Student: The target is an XRE family transcriptional regulator: MLVPQRIVELIESNRLTKKGFCEKVGISVQTLENVLKGSDIGSKRLEKIALFFGVSIDYFFDNEKMPHSSIGHSVNGNGNLVSGDIRLNECQREIEHLKELLSEKERTIQILLNKN

The starting design is a 70-residue minibinder: SIYDNIEDTKYLISRVEKLKSKEIKLKLLKDLRSILRRFEKILKENGFDESDLKKAFKKLDKVIKKTKNQ

The two are predicted to dock like this:
């Protein structure tokens, strides 16, 4: 039995917007809203969602034999990029570069504060 | 996380406020604004929530205005 609320949980835990999620997976926001109201989602669309989050399709189904947390992949909820994006390495390099720039600015500000 | 970096930027804006030179403060605030714009691009391109970033821009703009009136 499909548990569409698990899709919402992944969106929220990854700090995505519904619009941002839909754009990344290639479904309309209306398609997502209909699934949340109980409409069927095709296996093709569900596969895209599972691939986007890096989880098994089984993660979205209520199965007493297979607890979803013990079989699914870990989901990083701190704003990191999800798997499957070919630009992931470029984004991580830019994030690391910005961290270095912040560290340089912190050092500069501390030096200037100490001169007084 | 990128959100921790956004919070670090907000902290640095507060530290820049403690400096005395108007010109040095405005230069550093401009640099921090450039960093926030680059974080903004990452969040938008990847569909991430921007609410914390918008708060950081509001803080920055307030401090820039205050510094210009110094």
């Amino acid at each position: 039995m499909l548990v569409p609320q698990r899709i919402v949980e992944l969106i929220e835990s990854n700090r995505l917007t519904k619009k941002g999620f839909c754009e990344k997976v290639g479904i309309s926001v209306q398609t997502l809203e209909n699934v949340l109201k109980g409409s069927d989602i095709g296996s093709k669309r569900l596969e895209k969602i599972a691939l986007f989050f890096g989880v098994s399709i089984d993660y979205f189904f209520d199965n007493e034999k297979m607890p979803h947390s013990s079989i699914g992949h870990s989901v990083n909820g701190n704003g990191n990029l999800v798997s499957g994006d070919i630009r992931l390495n470029e984004c991580q390099r830019e994030i690391e570069h910005l961290k270095e720039l912040l560290s340089e600015k912190e050092r500069t500000i501390q030096i200037l504060l100490n001169k007084n | 996380s990128i959100y921790d970096n956004i919070e670090d930027t907000k902290y640095l804006i507060s530290r820049v406020e403690k400096l005395k030179s108007k010109e040095i403060k405005l230069k550093l605030l401009k640099d921090l604004r450039s960093i926030l714009r680059r974080f903004e691009k990452i969040l938008k391109e990847n569909g991430f929530d921007e609410s914390d970033l918008k708060k950081a821009f509001k803080k920055l703009d307030k401090v820039i205005k205050k510094t210009k009136n110094q």

How does it sit?

Tutor: Its first two helices lie along the target's helical stretch from E94 to L113, mixing hydrophobic packing with salt bridges. The loop after binder helix 2 meets the target around R15 to T17. All structures and effects on binding here come from computation, not experiment.

Student: Does the mutation G47L, in that loop, help, hurt or do neither?

Tutor: It is predicted to be neutral. Leucine gains packing on target G20 and E23 but loses glycine's backbone hydrogen bond with target T17, perhaps an even trade. The starting design remains the parent, the best so far.

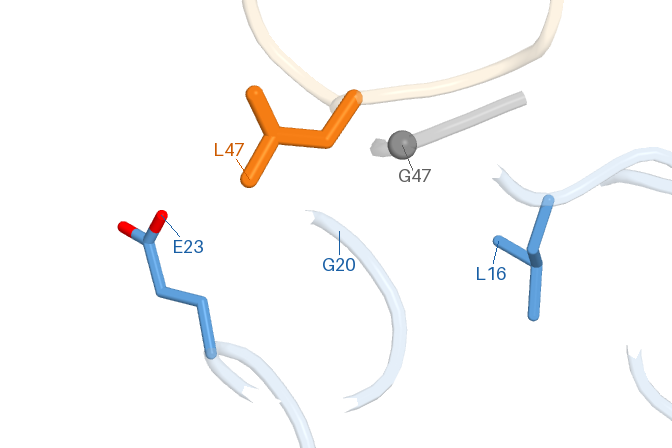
G47L, with the old residue gray, the new one orange, and target L16, G20 and E23 blue. The close-ups each come from a single predicted structure, whose polar contacts are dashed; the text follows the consensus of the predictions, so the two can differ.

Student: Imagine a candidate differing only by L19V, just after helix 1. How does its affinity compare?

Tutor: Predicted affinity is comparable. Leucine touches target L112 and L113, while the shorter valine reaches only L112, so the second contact seems dispensable.

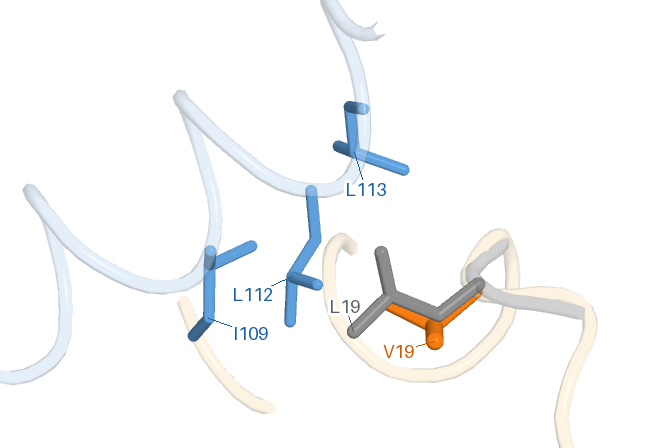
L19V beside target I109, L112 and L113.

Student: Is R15L, in binder helix 1, predicted to improve on the parent?

Tutor: No, they are roughly equal. Leucine keeps the contact with target L113 and swaps a hydrogen bond to Q110 for packing on I109, which may compensate.

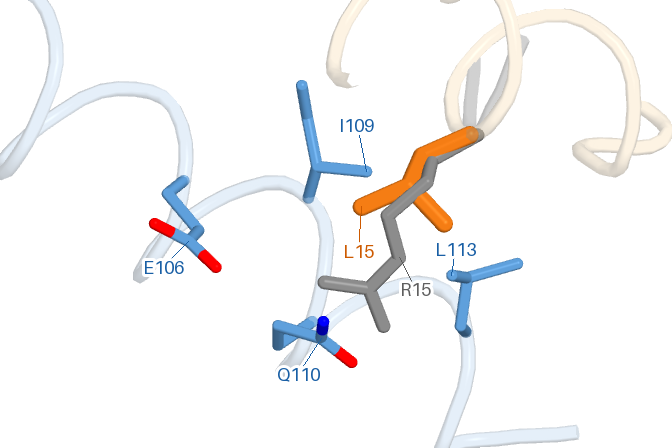
R15L beside target E106, I109, Q110 and L113.

Student: How does R38Y, in helix 2, rate?

Tutor: It hurts predicted binding. Both side chains rest on target L98, but uncharged tyrosine cannot keep the salt bridge with target E94. Binder E45 also ends up near that glutamate, so attraction probably gives way to repulsion.

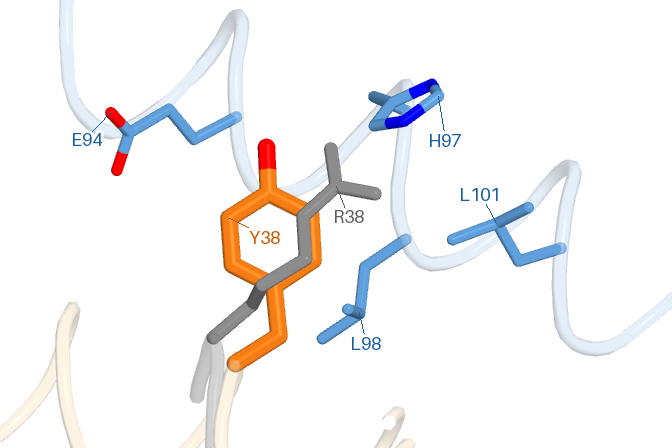
R38Y beside target E94, H97, L98 and L101.

Student: Suppose the only change is its neighbour, F39Y. What happens to affinity?

Tutor: It is expected to stay similar. The ring, now bearing a hydroxyl, stays on target L98 but leaves L102. Binder L12 picks up target L102, possibly offsetting that.

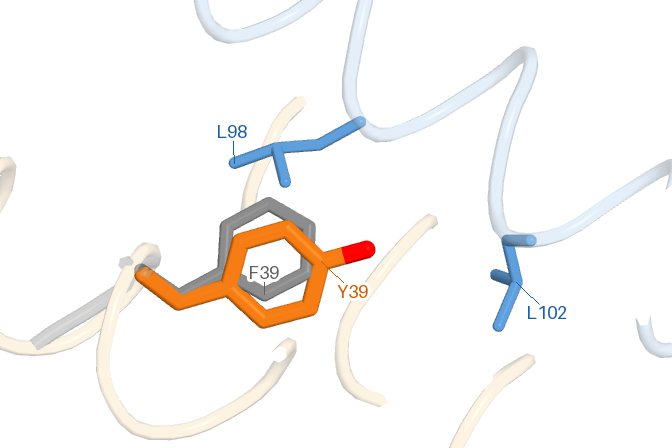
F39Y beside target L98 and L102.

Student: Is N5V, in helix 1, an improvement?

Tutor: Yes, a predicted improvement, and this candidate becomes the parent. Valine touches target K99 and L102 just as asparagine does, but a nonpolar side chain plausibly suits leucine and lysine's hydrocarbon stem better. Nearby packing also shifts: binder I2, L12 and I35 gain contacts, while binder T9 and F39 leave target L102.

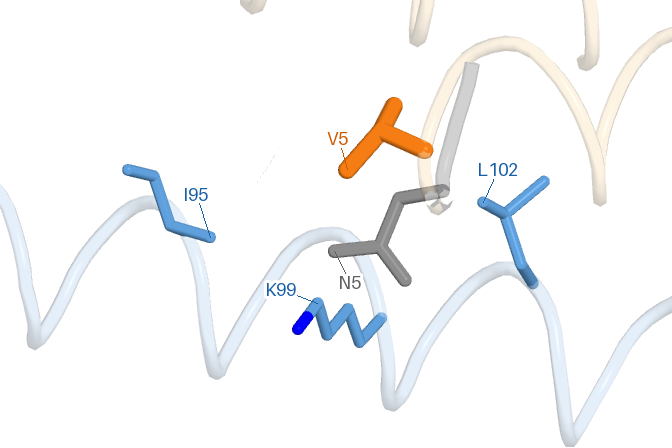
N5V beside target I95, K99 and L102.

Student: Does N46F, at the end of helix 2, help or hurt?

Tutor: It helps in the prediction and joins N5V in the parent. Asparagine only grazes the target, whereas phenylalanine packs against target K48, L51, L88 and C91, apparently filling a largely hydrophobic patch. The pose adjusts too: binder S1 and I2 engage target F52, and binder G47 loses its hydrogen bond with target T17.

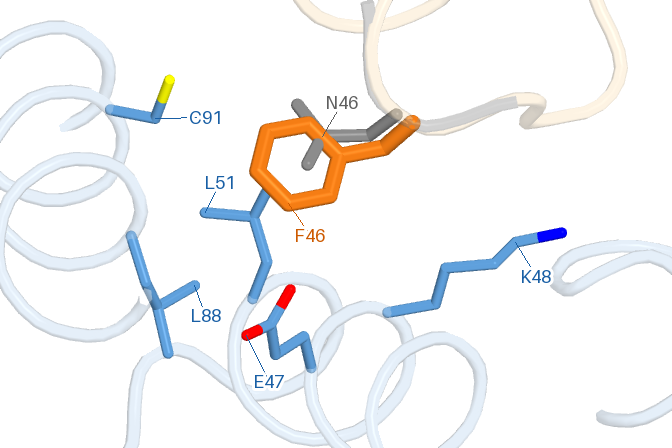
N46F, with the old binder laid onto the new pose, beside target E47, K48, L51, L88 and C91.

Student: Picture this new parent with R15L. How does affinity compare?

Tutor: Modelled affinity is roughly unchanged. Again the hydrogen bond to target Q110 gives way to hydrophobic contact, here with target I109 and L113.

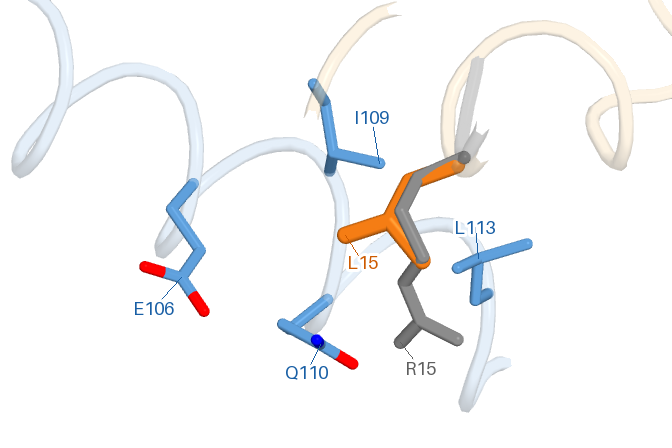
R15L near target E106, I109, Q110 and L113.

Student: Does D31E, in helix 2, beat the parent?

Tutor: No, it is predicted to be about level. Either acid forms a salt bridge with target K105, so extra length seems to add nothing.

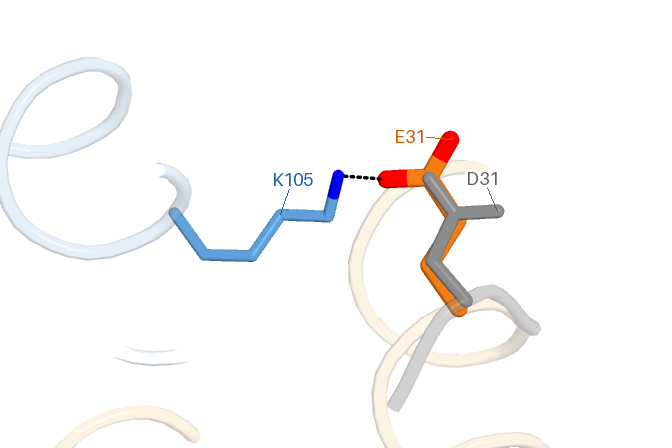
D31E beside target K105.

Student: How would you rate F39W?

Tutor: It is predicted to hurt. In this parent, phenylalanine contacts target I95 and L98, and tryptophan keeps only L98. Since tyrosine is tolerated in the starting design, the bulkier double ring may fit poorly.

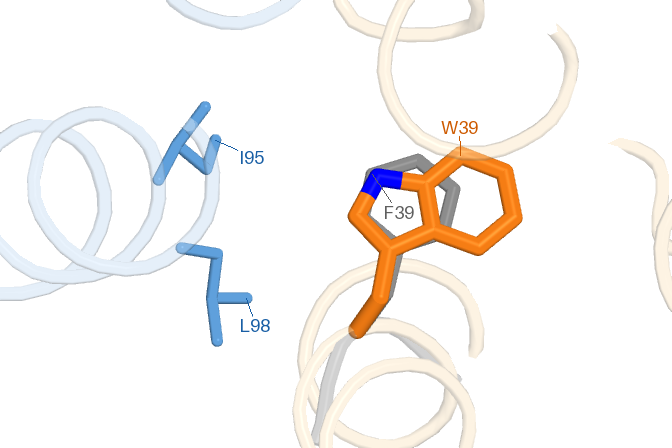
F39W beside target I95 and L98.

Student: With only L28F, in helix 2, is affinity higher or lower?

Tutor: Computed affinity is comparable. Leucine hardly reaches the target, while phenylalanine lies against target K105, T108, I109 and L112. Binder L12 loses target I109 and binder F39 loses target L98, however, which may cancel the gain.

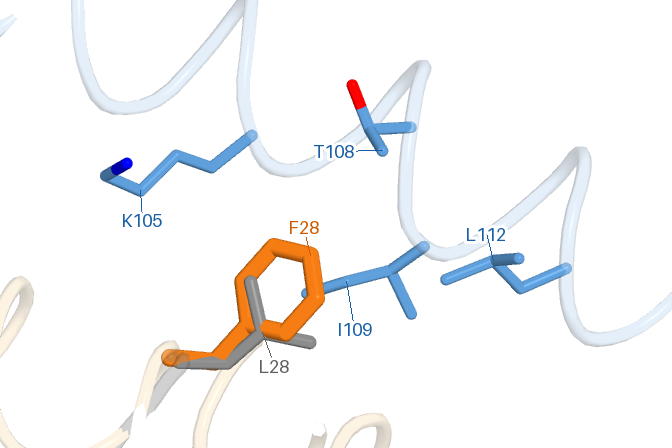
L28F beside target K105, T108, I109 and L112.

Student: Is the polar L28Q an improvement on the parent?

Tutor: No, the prediction is roughly equal. Glutamine replaces leucine's glancing contacts with a hydrogen bond to target K105, perhaps worth little where water competes.

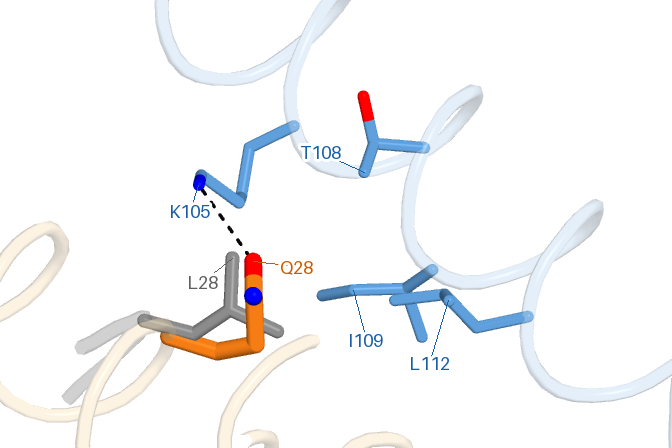
L28Q beside target K105, T108, I109 and L112.

Student: Is trimming the binder's arginine with R15A helpful, harmful or neutral?

Tutor: Neutral, as modelled. Alanine loses the hydrogen bond to target Q110 and only brushes I109 and L113, suggesting that this arginine contributes little.

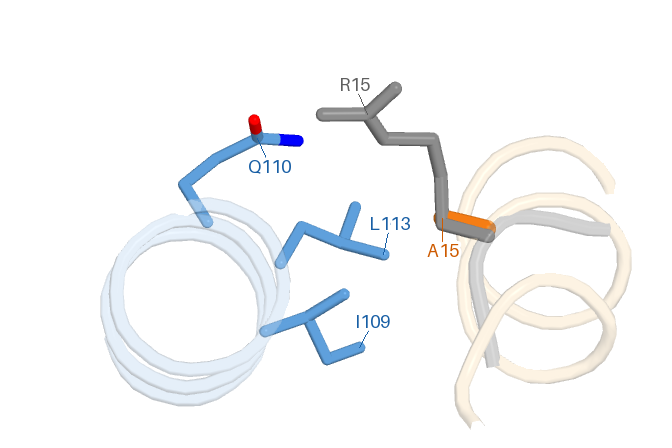
R15A beside target I109, Q110 and L113.

Student: Imagine the parent with D49P, in the loop after helix 2. How does it compare?

Tutor: It has higher predicted affinity and becomes the parent. Aspartate scarcely meets target E23 and K24, while proline nestles against target K24, V25 and G26. Besides adding packing, its ring restricts the backbone and may steady the loop.

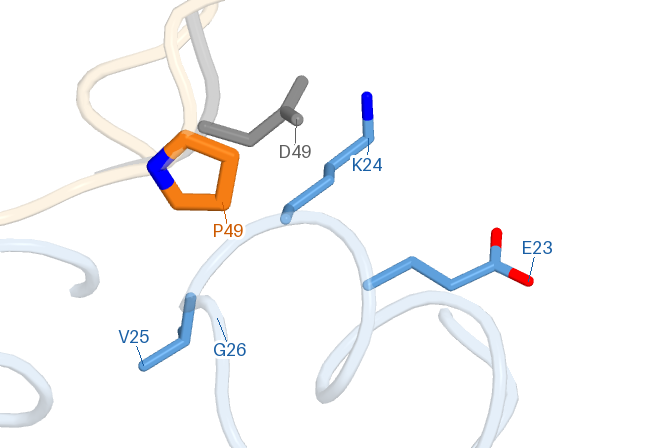
D49P beside target E23, K24, V25 and G26.

Student: Does I2Y, at the start of helix 1, improve on that?

Tutor: No, it is predicted to be about equal. Tyrosine keeps the backbone hydrogen bond with target F52 and the packing on F52 and I95, but loses L51. The ring brings no evident advantage.

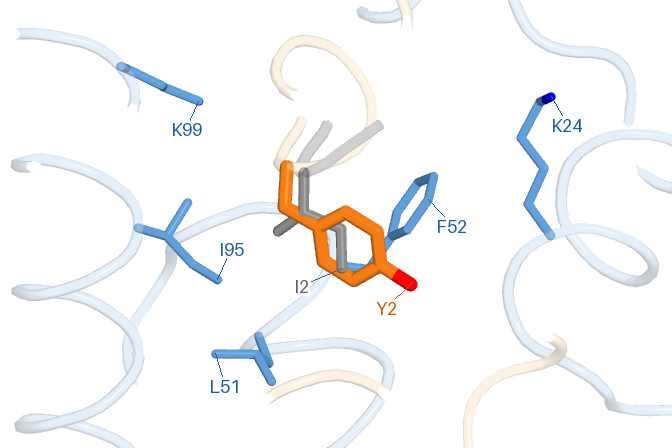
I2Y beside target K24, L51, F52, I95 and K99.

Student: What is the rating for F48Y, in the binder's loop?

Tutor: Neutral, by prediction. Both rings sit against target V25, K48, L51 and F52, and tyrosine adds hydrogen bonds to the target backbone at K48 and F52. The contacts don't explain why these bring no gain.

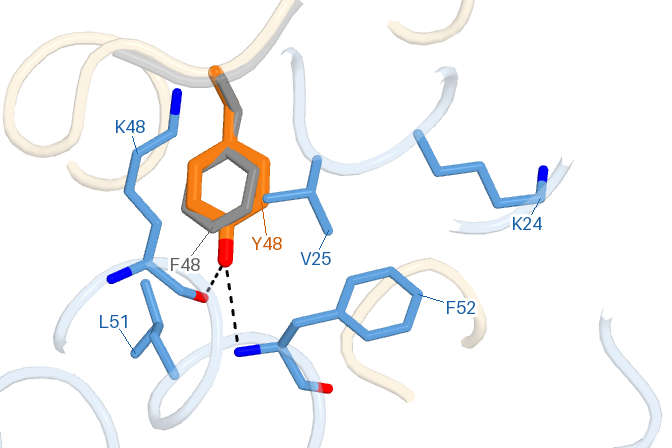
F48Y beside target K24, V25, K48, L51 and F52.

Student: Suppose a candidate differs only by D31G. Where does its affinity fall?

Tutor: Close to the parent's, as computed. Glycine gives up the salt bridge with target K105, while binder I35 gains contact with that lysine. The bridge appears dispensable.

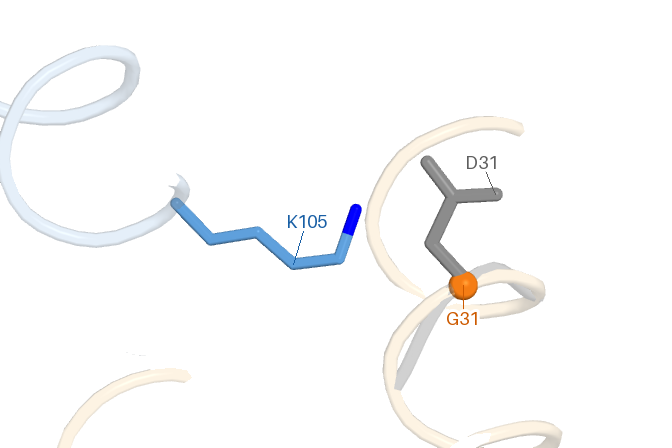
D31G beside target K105.

Student: Is D31E an improvement on the current parent?

Tutor: No, it is again predicted to be level. Glutamate preserves aspartate's packing and salt bridge with target K105, and the parent stands.

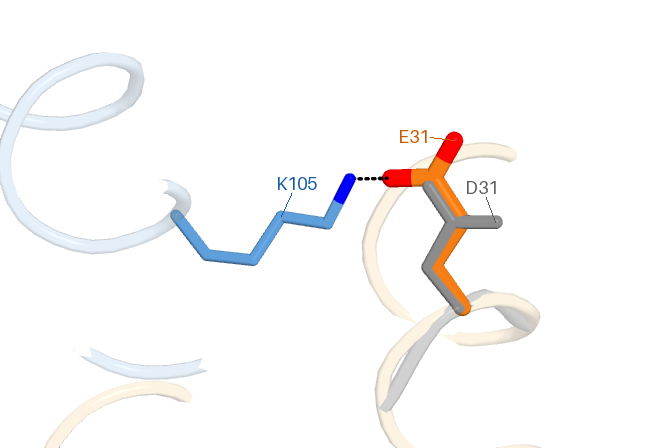
D31E near target K105.

Student: Which design is best overall?

Tutor: The one carrying N5V, N46F and D49P. It is predicted to bind far better than the start, with a confidently modelled interface. Its sequence is: SIYDVIEDTKYLISRVEKLKSKEIKLKLLKDLRSILRRFEKILKEFGFPESDLKKAFKKLDKVIKKTKNQ

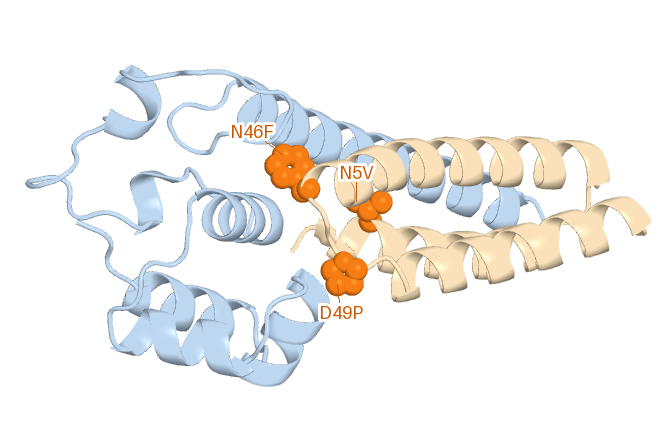
The final complex, with the target pale blue, the binder pale orange, and the N5V, N46F and D49P side chains as orange spheres.

Student: What does this target want from a binder?

Tutor: The predictions favor fitting nonpolar side chains where polar ones meet largely hydrophobic surface. That means valine at binder position 5 against target K99 and L102, phenylalanine at 46 against target L51, L88 and C91, and proline at 49 against target K24 to G26. Binder I2 and F48 cover target L51 and F52, while binder L12, I35, F39 and I42 line the target's helical stretch.

They also favor keeping arginine at binder position 38, paired with target E94, and avoiding tyrosine there or tryptophan at 39. Binder positions 15, 28 and 31 tolerate every replacement tried, so an added contact, hydrogen bond or salt bridge does not by itself mean better predicted binding.